# Mutational analysis of an antibody Fv designed against a RelE/ParE family toxin

The target is a type II toxin-antitoxin system RelE/ParE family toxin from Moorena.

Target sequence (residues cited without a prefix): MTFSMQKSALFMRQWRDYAQNYKNRAGVDVAERFIAAVEQALDFIKNNPYACALYDAGEGYEDLQVYQFRKWRLQGFPHAVLFRLEDNATILVEVLYAHKMHIPSRLMSDMEGI

Starting Fv, with the heavy chain (HC) and light chain (LC) each numbered sequentially: VH: QVQLVQSGAEVKKPGSSVKVSCKASGYNFIASSISWVRQAPGQGLEWMGRIIIGLSKTNYAQKFQGRVTITADKSTSTAYMELSSLRSEDTAVYYCARSARIFTESLPLDYWGQGTTVTVSS VL: QSVLTQPPSASGTPGQRVTISCSGSSSNIGDGVVNWYQQLPGTAPKLLIYDNNNRARGVPDRFSGSKSGTSASLAISGLQSEDEADYYCAAVDFSLRALVFGGGIKLTVL

Folding the sequences together gives this model.
Amino acid sequence: MTFSMQKSALFMRQWRDYAQNYKNRAGVDVAERFIAAVEQALDFIKNNPYACALYDAGEGYEDLQVYQFRKWRLQGFPHAVLFRLEDNATILVEVLYAHKMHIPSRLMSDMEGI
Amino acid sequence: QVQLVQSGAEVKKPGSSVKVSCKASGYNFIASSISWVRQAPGQGLEWMGRIIIGLSKTNYAQKFQGRVTITADKSTSTAYMELSSLRSEDTAVYYCARSARIFTESLPLDYWGQGTTVTVSS
Amino acid sequence: QSVLTQPPSASGTPGQRVTISCSGSSSNIGDGVVNWYQQLPGTAPKLLIYDNNNRARGVPDRFSGSKSGTSASLAISGLQSEDEADYYCAAVDFSLRALVFGGGIKLTVL
């Protein structure tokens, strides 16, 4: 089965911001490795979306279950991609979060933020 | 086949309210969002607000804050838009439109209802 | 007053390439992304381009979008008579906390 992939504007901004921060703080080589790690994660997700576990937001965040977020960690960096599947044909890549964030509260905040 | 079917045309008097329905089918209604967009005769498109169905969270354009209420019935996959204190300038075609996007930085409206004409006259 | 500015009209002949512009600000196009809609007479709008340069489902590849700074463009190559329609740009405006549309541009195919 072939999936199309749509990346949210928020995900793309987070990707650019993290990469720029690595460039400023650790140099171009680290920033380039970060960019490659995200590309590898997106490629894995595109080819193996069901291999990425359903994200359990935990007690008090049961409302998030309807969205069936899936999470995939980057290799070599402390970040994860959260994405959803639509109609078993489209991958919606929603956010790129650092591991130390409280993901459920951040998802709620980012979904409310118009 | 995603489909949004809206309720029929309405003729209203100034000062009254109108409630337009939008029944969705062919996709996961609860995991998406519905926006309401209106178009006055000969004019452009105007976003009124949206609801994130699964969270029952709404955002309204400032112009309509206090007059518009957007709701959804998850069990019937139907969204509603109610506009109160109607004036002649509220005469327009009202569209519902969905997005699979539930975050705020982009809101592509990829499926639209057929539109509901609301005419406000005395 | 539209937050996003579009010229009121444009024209072209079959086979030509036309470019439709949209001008915004840092609070919308500059920091965000642009979507484009086509509205044929008497019909609901249809999504053409999302997130600056991605074609929506079923949209021919002669439609393309781009963004530079606070401005965006929709290009139509190989213009056809059925492309005669109104075209709207749209973006989220982060200051207004709303989806905003351009005033629309009527494209005439001569």

All structures and effects described here are computational predictions, evaluated at the binding interface rather than measured.

## HC R98K + HC R101K

HC R98K + HC R101K is predicted to leave binding essentially unchanged. In CDR-H3, HC R98 forms a salt bridge with E86 and HC R101 grazes Q6 to A9, whereas neither lysine holds a steady contact. The salt bridge therefore appears to contribute little. The starting design remains the baseline, the best design so far, from which each mutant is made.

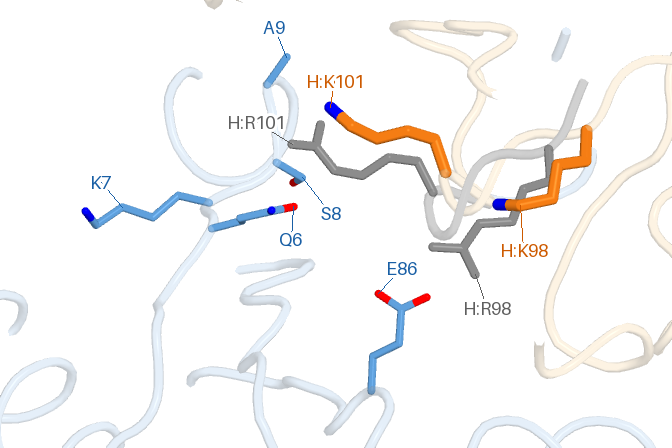
HC R98K + HC R101K beside Q6 to A9 and E86, with old side chains in gray, new ones in orange and target residues in blue. In every panel, a dashed line is a polar contact in that particular model; a bond that most other predictions lack is treated as absent in the text.

## LC D31G + LC V33L

The calculation is indifferent to LC D31G + LC V33L, and the baseline stands. In CDR-L1, the glycine loses a backbone hydrogen bond to R13, and the leucine only brushes A9, against which the valine packs. Backbone hydrogen bonds from CDR-H2 to Y67 also disappear, suggesting that none of these contacts is decisive.

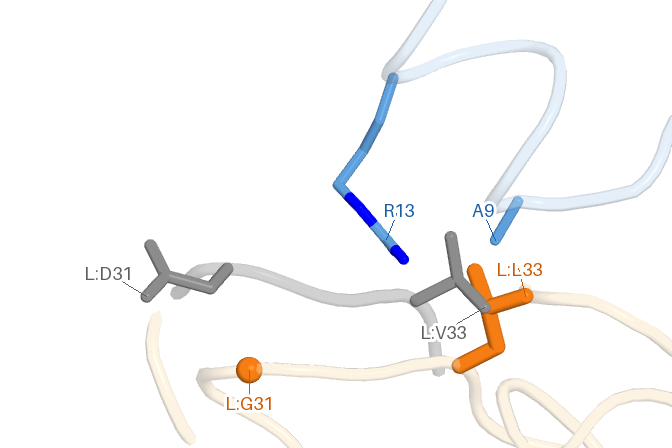
LC D31G + LC V33L with target residues A9 and R13.

## HC A100P

HC A100P is predicted to be tolerated, without gain, and is not retained. Alanine and proline both make a backbone hydrogen bond from CDR-H3 to R84. Since proline lacks an amide hydrogen, the bond presumably uses the carbonyl, which the mutation preserves.

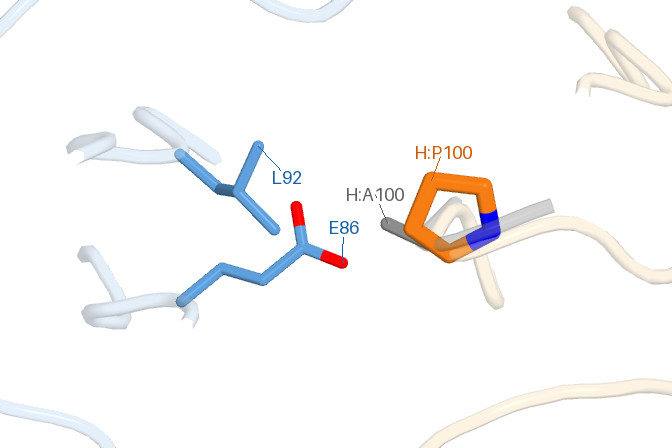
HC A100P with target residues E86 and L92.

## HC F103R + LC Y50N

HC F103R + LC Y50N is predicted to impair binding and is discarded. HC F103 of CDR-H3 lies in a largely hydrophobic pocket formed by L10, F69, E94, V95, L107, D110 and M111. Arginine gains a salt bridge and a hydrogen bond with E94 but packs only against L10 and E94. Placing a charge here may cost more than the pairing returns, although the framework mutation LC Y50N also loosens contact with Q6.

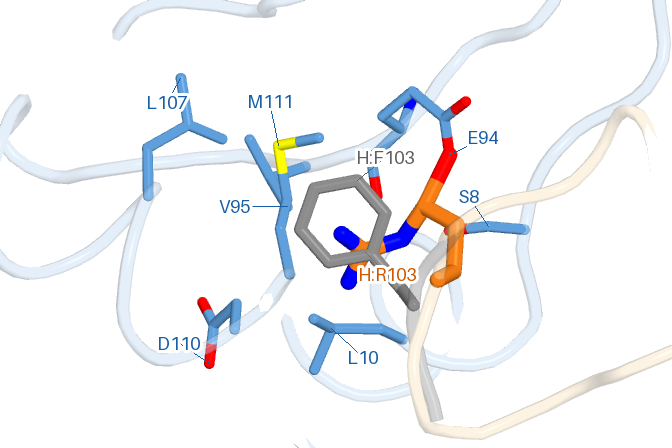
HC F103R among L10, E94, V95, L107, D110 and M111.

## HC G54A + HC L55F

HC G54A + HC L55F is expected neither to help nor to hurt, so the baseline is kept. Both CDR-H2 positions lose their backbone hydrogen bonds to Y67. The alanine instead rests against that residue, while the phenylalanine adds L64 to the leucine's contacts with D63, Y67, M108 and M111. The extra packing may simply offset the losses.

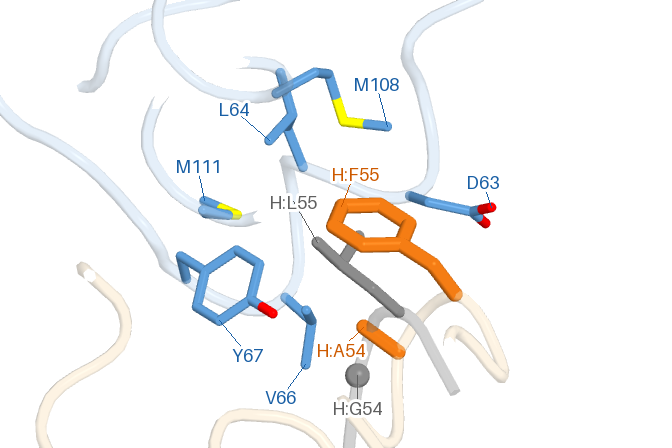
HC G54A + HC L55F with D63, L64, Y67, M108 and M111.

## HC E105L + LC A98S

HC E105L + LC A98S is predicted to improve binding and becomes the baseline. In CDR-H3, leucine gives up the glutamate's salt bridge with R13 and its hydrogen bond to the L10 backbone, yet still packs against A9 and R13. A nonpolar side chain may cover this patch without the cost of stripping water from a carboxylate. LC position 98, in CDR-L3, only skims I114 before and after, but the effects of the two mutations are not separated.

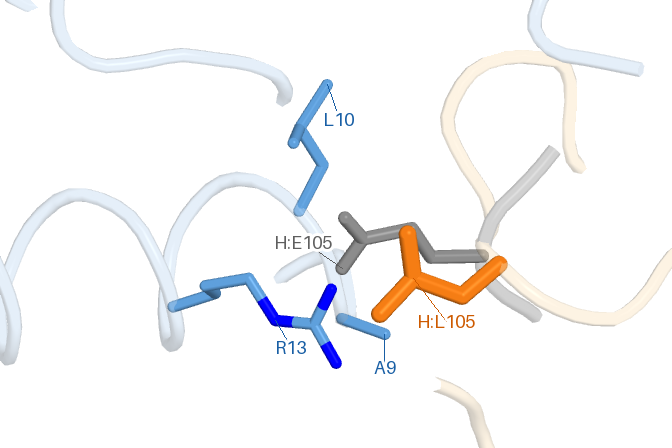
HC E105L beside A9, L10 and R13.

## HC A31V + HC I52L

The calculation favors HC A31V + HC I52L, and both mutations are carried forward. In CDR-H1, valine keeps the alanine's contact with Y67 and also reaches V66. In CDR-H2, leucine packs against M111, whereas the baseline isoleucine lies against E112. HC I102 also gains F69 and E94, although HC F103 loses F69. A better fit between nonpolar surfaces plausibly explains the joint gain.

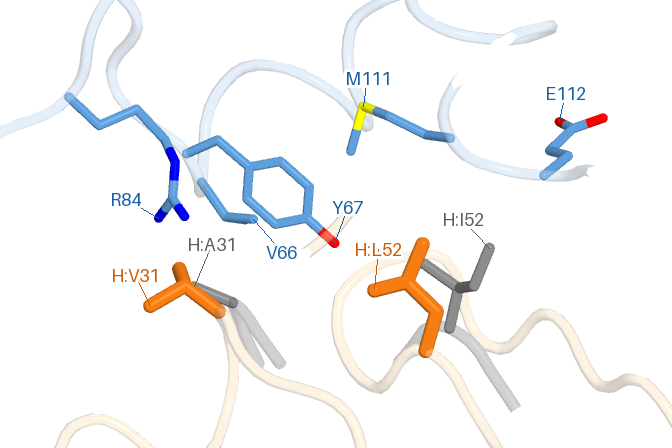
HC A31V + HC I52L with V66, Y67, R84, M111 and E112.

## HC L52D + HC L55Y

HC L52D + HC L55Y is predicted to be severely damaging and is dropped. Aspartate loses the packing against M111 and makes only glancing contact with Y67. Tyrosine retains M108 and M111 but loses D63 and Y67, and the hydrogen bond from HC R50 to the M111 backbone disappears. Because phenylalanine is tolerated at HC position 55 in an earlier mutant, added polarity at either site is a likelier cause than ring size.

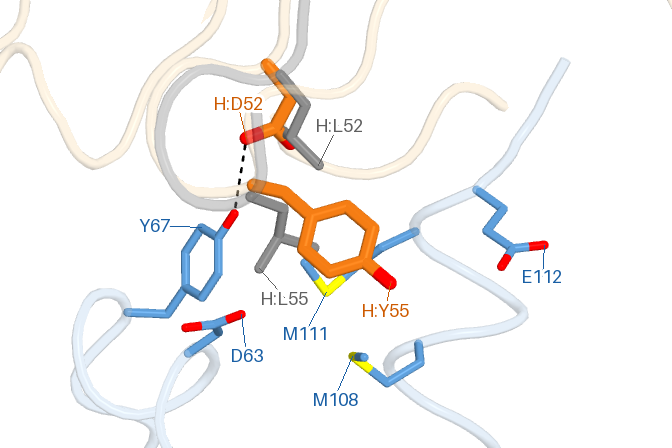
HC L52D + HC L55Y with D63, Y67, M108, M111 and E112.

## HC L105I + LC F94T

Predicted binding is about the same with HC L105I + LC F94T, which is not adopted. Isoleucine packs against A9, L10 and R13, as leucine does in the current baseline, so either aliphatic shape seems to serve. LC position 94, in CDR-L3, has no persistent target contact in either form.

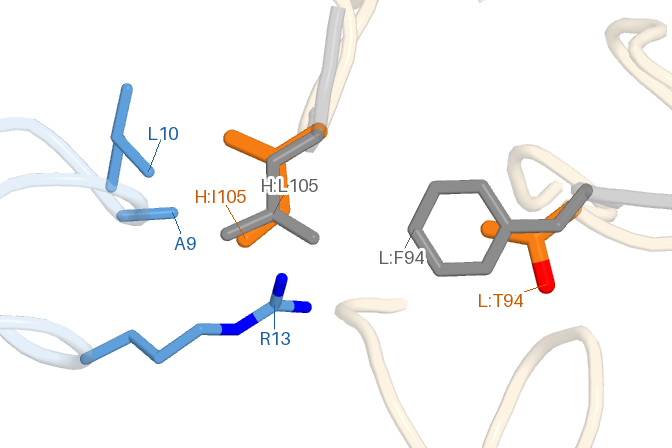
HC L105I + LC F94T with target residues A9, L10 and R13.

## HC L52W + HC G54S

HC L52W + HC G54S is expected to hurt substantially, leaving the baseline in place. Despite its size, tryptophan scarcely reaches M111. Serine gains packing and a hydrogen bond with Y67, but neighboring HC L55 loses both D63 and Y67. The bulky indole may displace CDR-H2, though the serine could share responsibility.

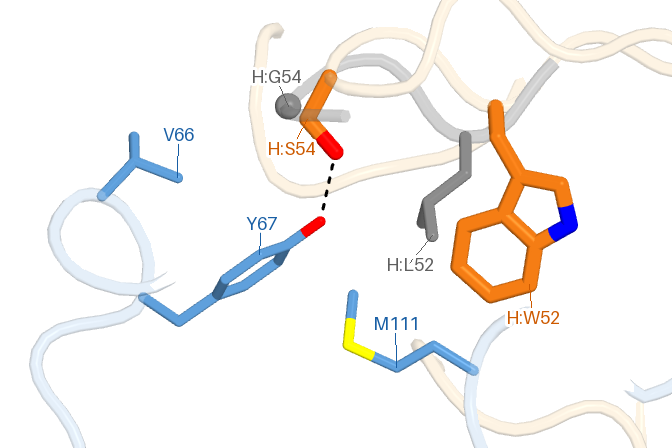
HC L52W + HC G54S near V66, Y67 and M111.

## LC D31N

LC D31N is neutral in the calculation and is not carried forward. Asparagine preserves the backbone hydrogen bond to R13. Together with the earlier glycine mutant, this suggests that a negative charge is unnecessary here, despite the nearby target arginine.

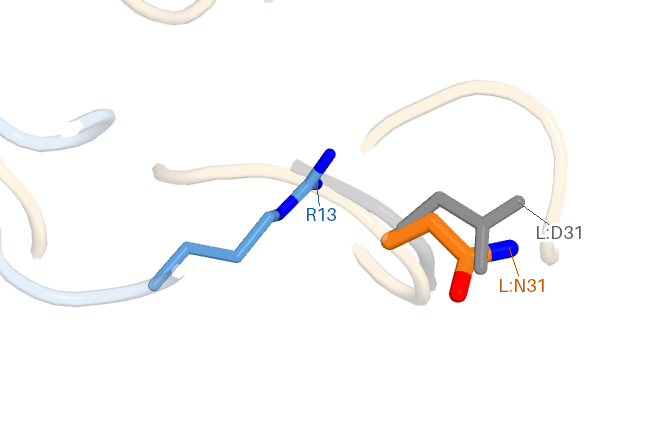
LC D31N beside target residue R13.

## HC T104R

HC T104R is predicted to be highly advantageous and gives the new baseline. The CDR-H3 threonine packs against G113 and I114 and hydrogen-bonds to the G113 backbone. Arginine keeps that packing, extends it to L10 and D110, and replaces the hydrogen bond with a salt bridge and a main-chain hydrogen bond to D110. Elsewhere, HC R50 now bonds to the G113 backbone, HC V31 gains a backbone hydrogen bond to R84, and HC F103 recovers F69. The long, charged side chain apparently gains enough to outweigh its proximity to the positive charge of R13.

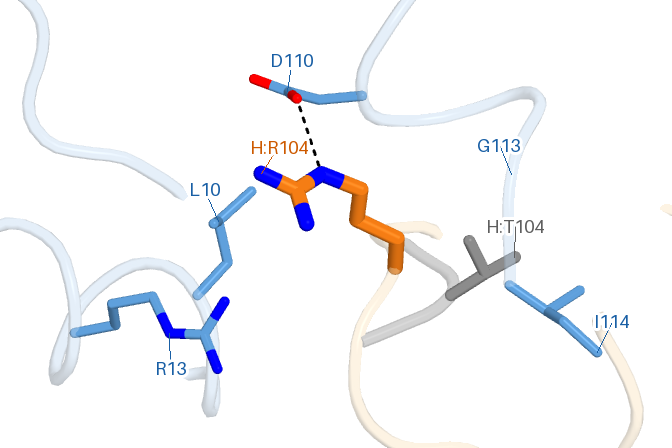
HC T104R with L10, R13, D110, G113 and I114.

## HC V31L + HC F103Y

HC V31L + HC F103Y is strongly disfavored by the calculation and is set aside. Leucine still contacts V66 and Y67 but loses the backbone hydrogen bond to R84. Tyrosine picks up S8 while losing F69, V95, L107 and D110. Its hydroxyl may be poorly accommodated in the pocket, although this mutant does not isolate that effect.

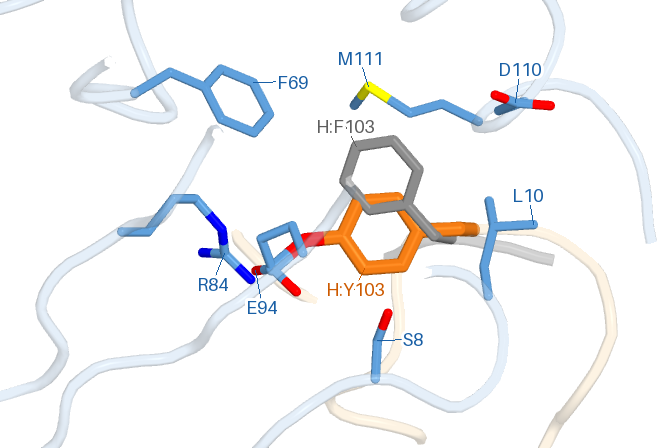
HC F103Y among S8, L10, F69, E94, D110 and M111.

## HC F103Y + HC R104Y

HC F103Y + HC R104Y is predicted to impair binding markedly, and the baseline is unchanged. HC Y103 keeps much of the pocket but loses F69 and L107. HC Y104 touches only G113, forfeiting all of the arginine's interactions with D110, L10 and I114. Those losses probably matter, given the predicted benefit of HC T104R, but both tyrosines may contribute.

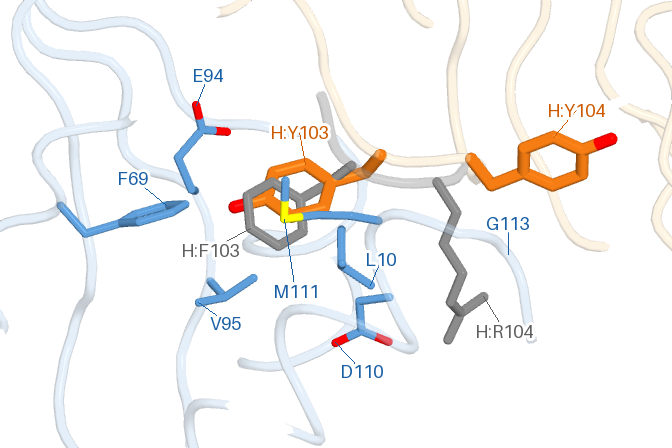
HC F103Y + HC R104Y with L10, F69, E94, D110, M111 and G113.

## HC F103V + LC Y50W

HC F103V + LC Y50W is predicted to be tolerated but no better than the baseline, and is not kept. Valine retains only L10 from the phenylalanine's pocket. Meanwhile, tryptophan packs against Q6, which the baseline tyrosine merely grazes, HC R101 gains S8, and HC I102 gains E94. These additions may compensate, or underfilling the pocket may cost less than inserting a polar group; the contacts do not settle which.

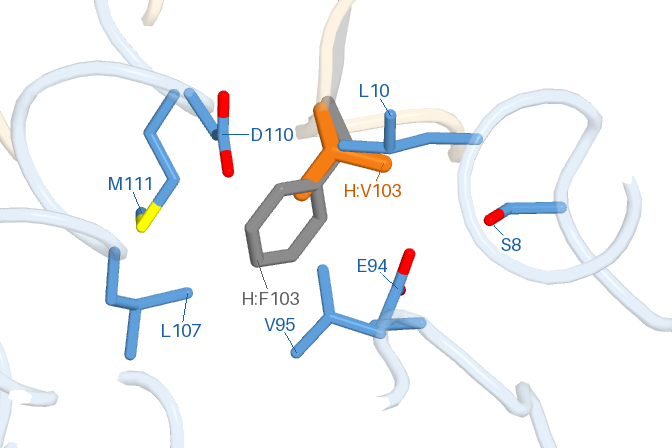
HC F103V among L10, E94, V95, L107, D110 and M111.

## HC R50Q + HC R104L

HC R50Q + HC R104L is expected to hurt greatly and is rejected. HC R50, in CDR-H2, hydrogen-bonds to the backbone of M111 and G113 and packs against I114, whereas glutamine makes no lasting contact. HC L104 trades the arginine's contacts, including the D110 salt bridge, for packing against E112 and a main-chain hydrogen bond with M111. HC W47 also loses I114. One or both arginines likely anchor the target's C-terminal segment.

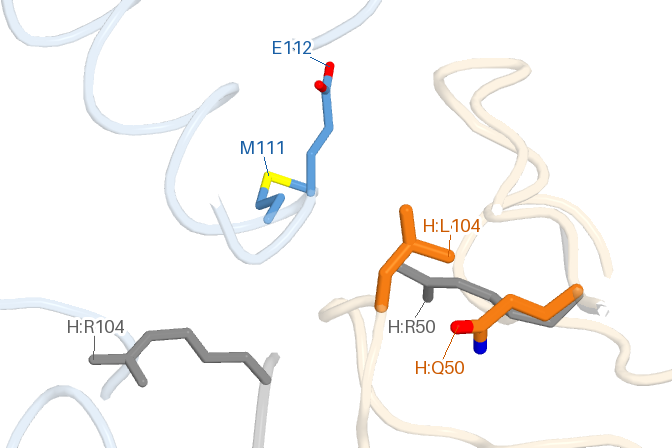
HC R50Q + HC R104L near M111 and E112, with the old binder superposed on the new pose.

## Final design and target preferences

The best design is the baseline established by HC T104R. It carries HC A31V + HC I52L + HC T104R + HC E105L + LC A98S, is predicted to bind far better than the starting Fv, and has a confidently modelled interface.

Final sequence: VH: QVQLVQSGAEVKKPGSSVKVSCKASGYNFIVSSISWVRQAPGQGLEWMGRILIGLSKTNYAQKFQGRVTITADKSTSTAYMELSSLRSEDTAVYYCARSARIFRLSLPLDYWGQGTTVTVSS VL: QSVLTQPPSASGTPGQRVTISCSGSSSNIGDGVVNWYQQLPGTAPKLLIYDNNNRARGVPDRFSGSKSGTSASLAISGLQSEDEADYYCAAVDFSLRSLVFGGGIKLTVL

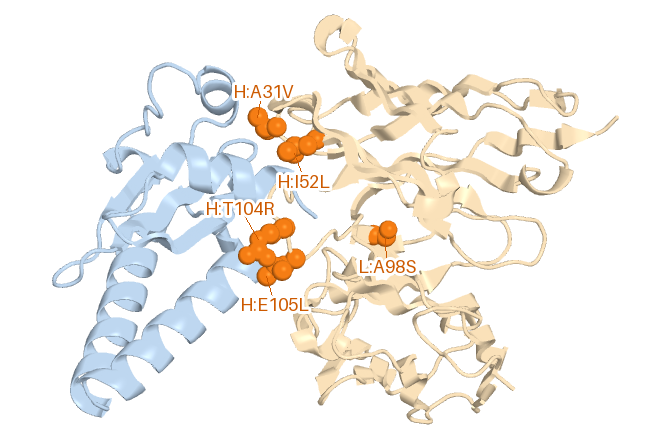
The final complex, with the target in pale blue, the binder in pale orange and side chains that differ from the start as orange spheres.

The predictions favor an interface carried mainly by the heavy chain. The clearest preference, and the only gain traced to a single mutation, is for arginine at HC position 104, paired with D110. HC R50 complements it by bonding to the backbone of the same C-terminal segment.

Around these arginines, the calculation favors nonpolar side chains: HC V31 against V66 and Y67, HC L52 against M111, and leucine or isoleucine at HC position 105 over A9, L10 and R13. HC position 55 accepts leucine or phenylalanine across Y67, M108 and M111. Beside HC I102, HC F103 fills the pocket between L10, F69 and M111, although valine is tolerated alongside LC Y50W. These preferences are inferred from paired mutations. The E86 salt bridge and the tested light-chain loop positions appear to matter little.

The predictions argue against polar or charged groups at HC position 103, against aspartate or tryptophan at HC position 52 (at least with HC L55Y or HC G54S, respectively), and against replacing the arginines that hold the target from D110 to I114.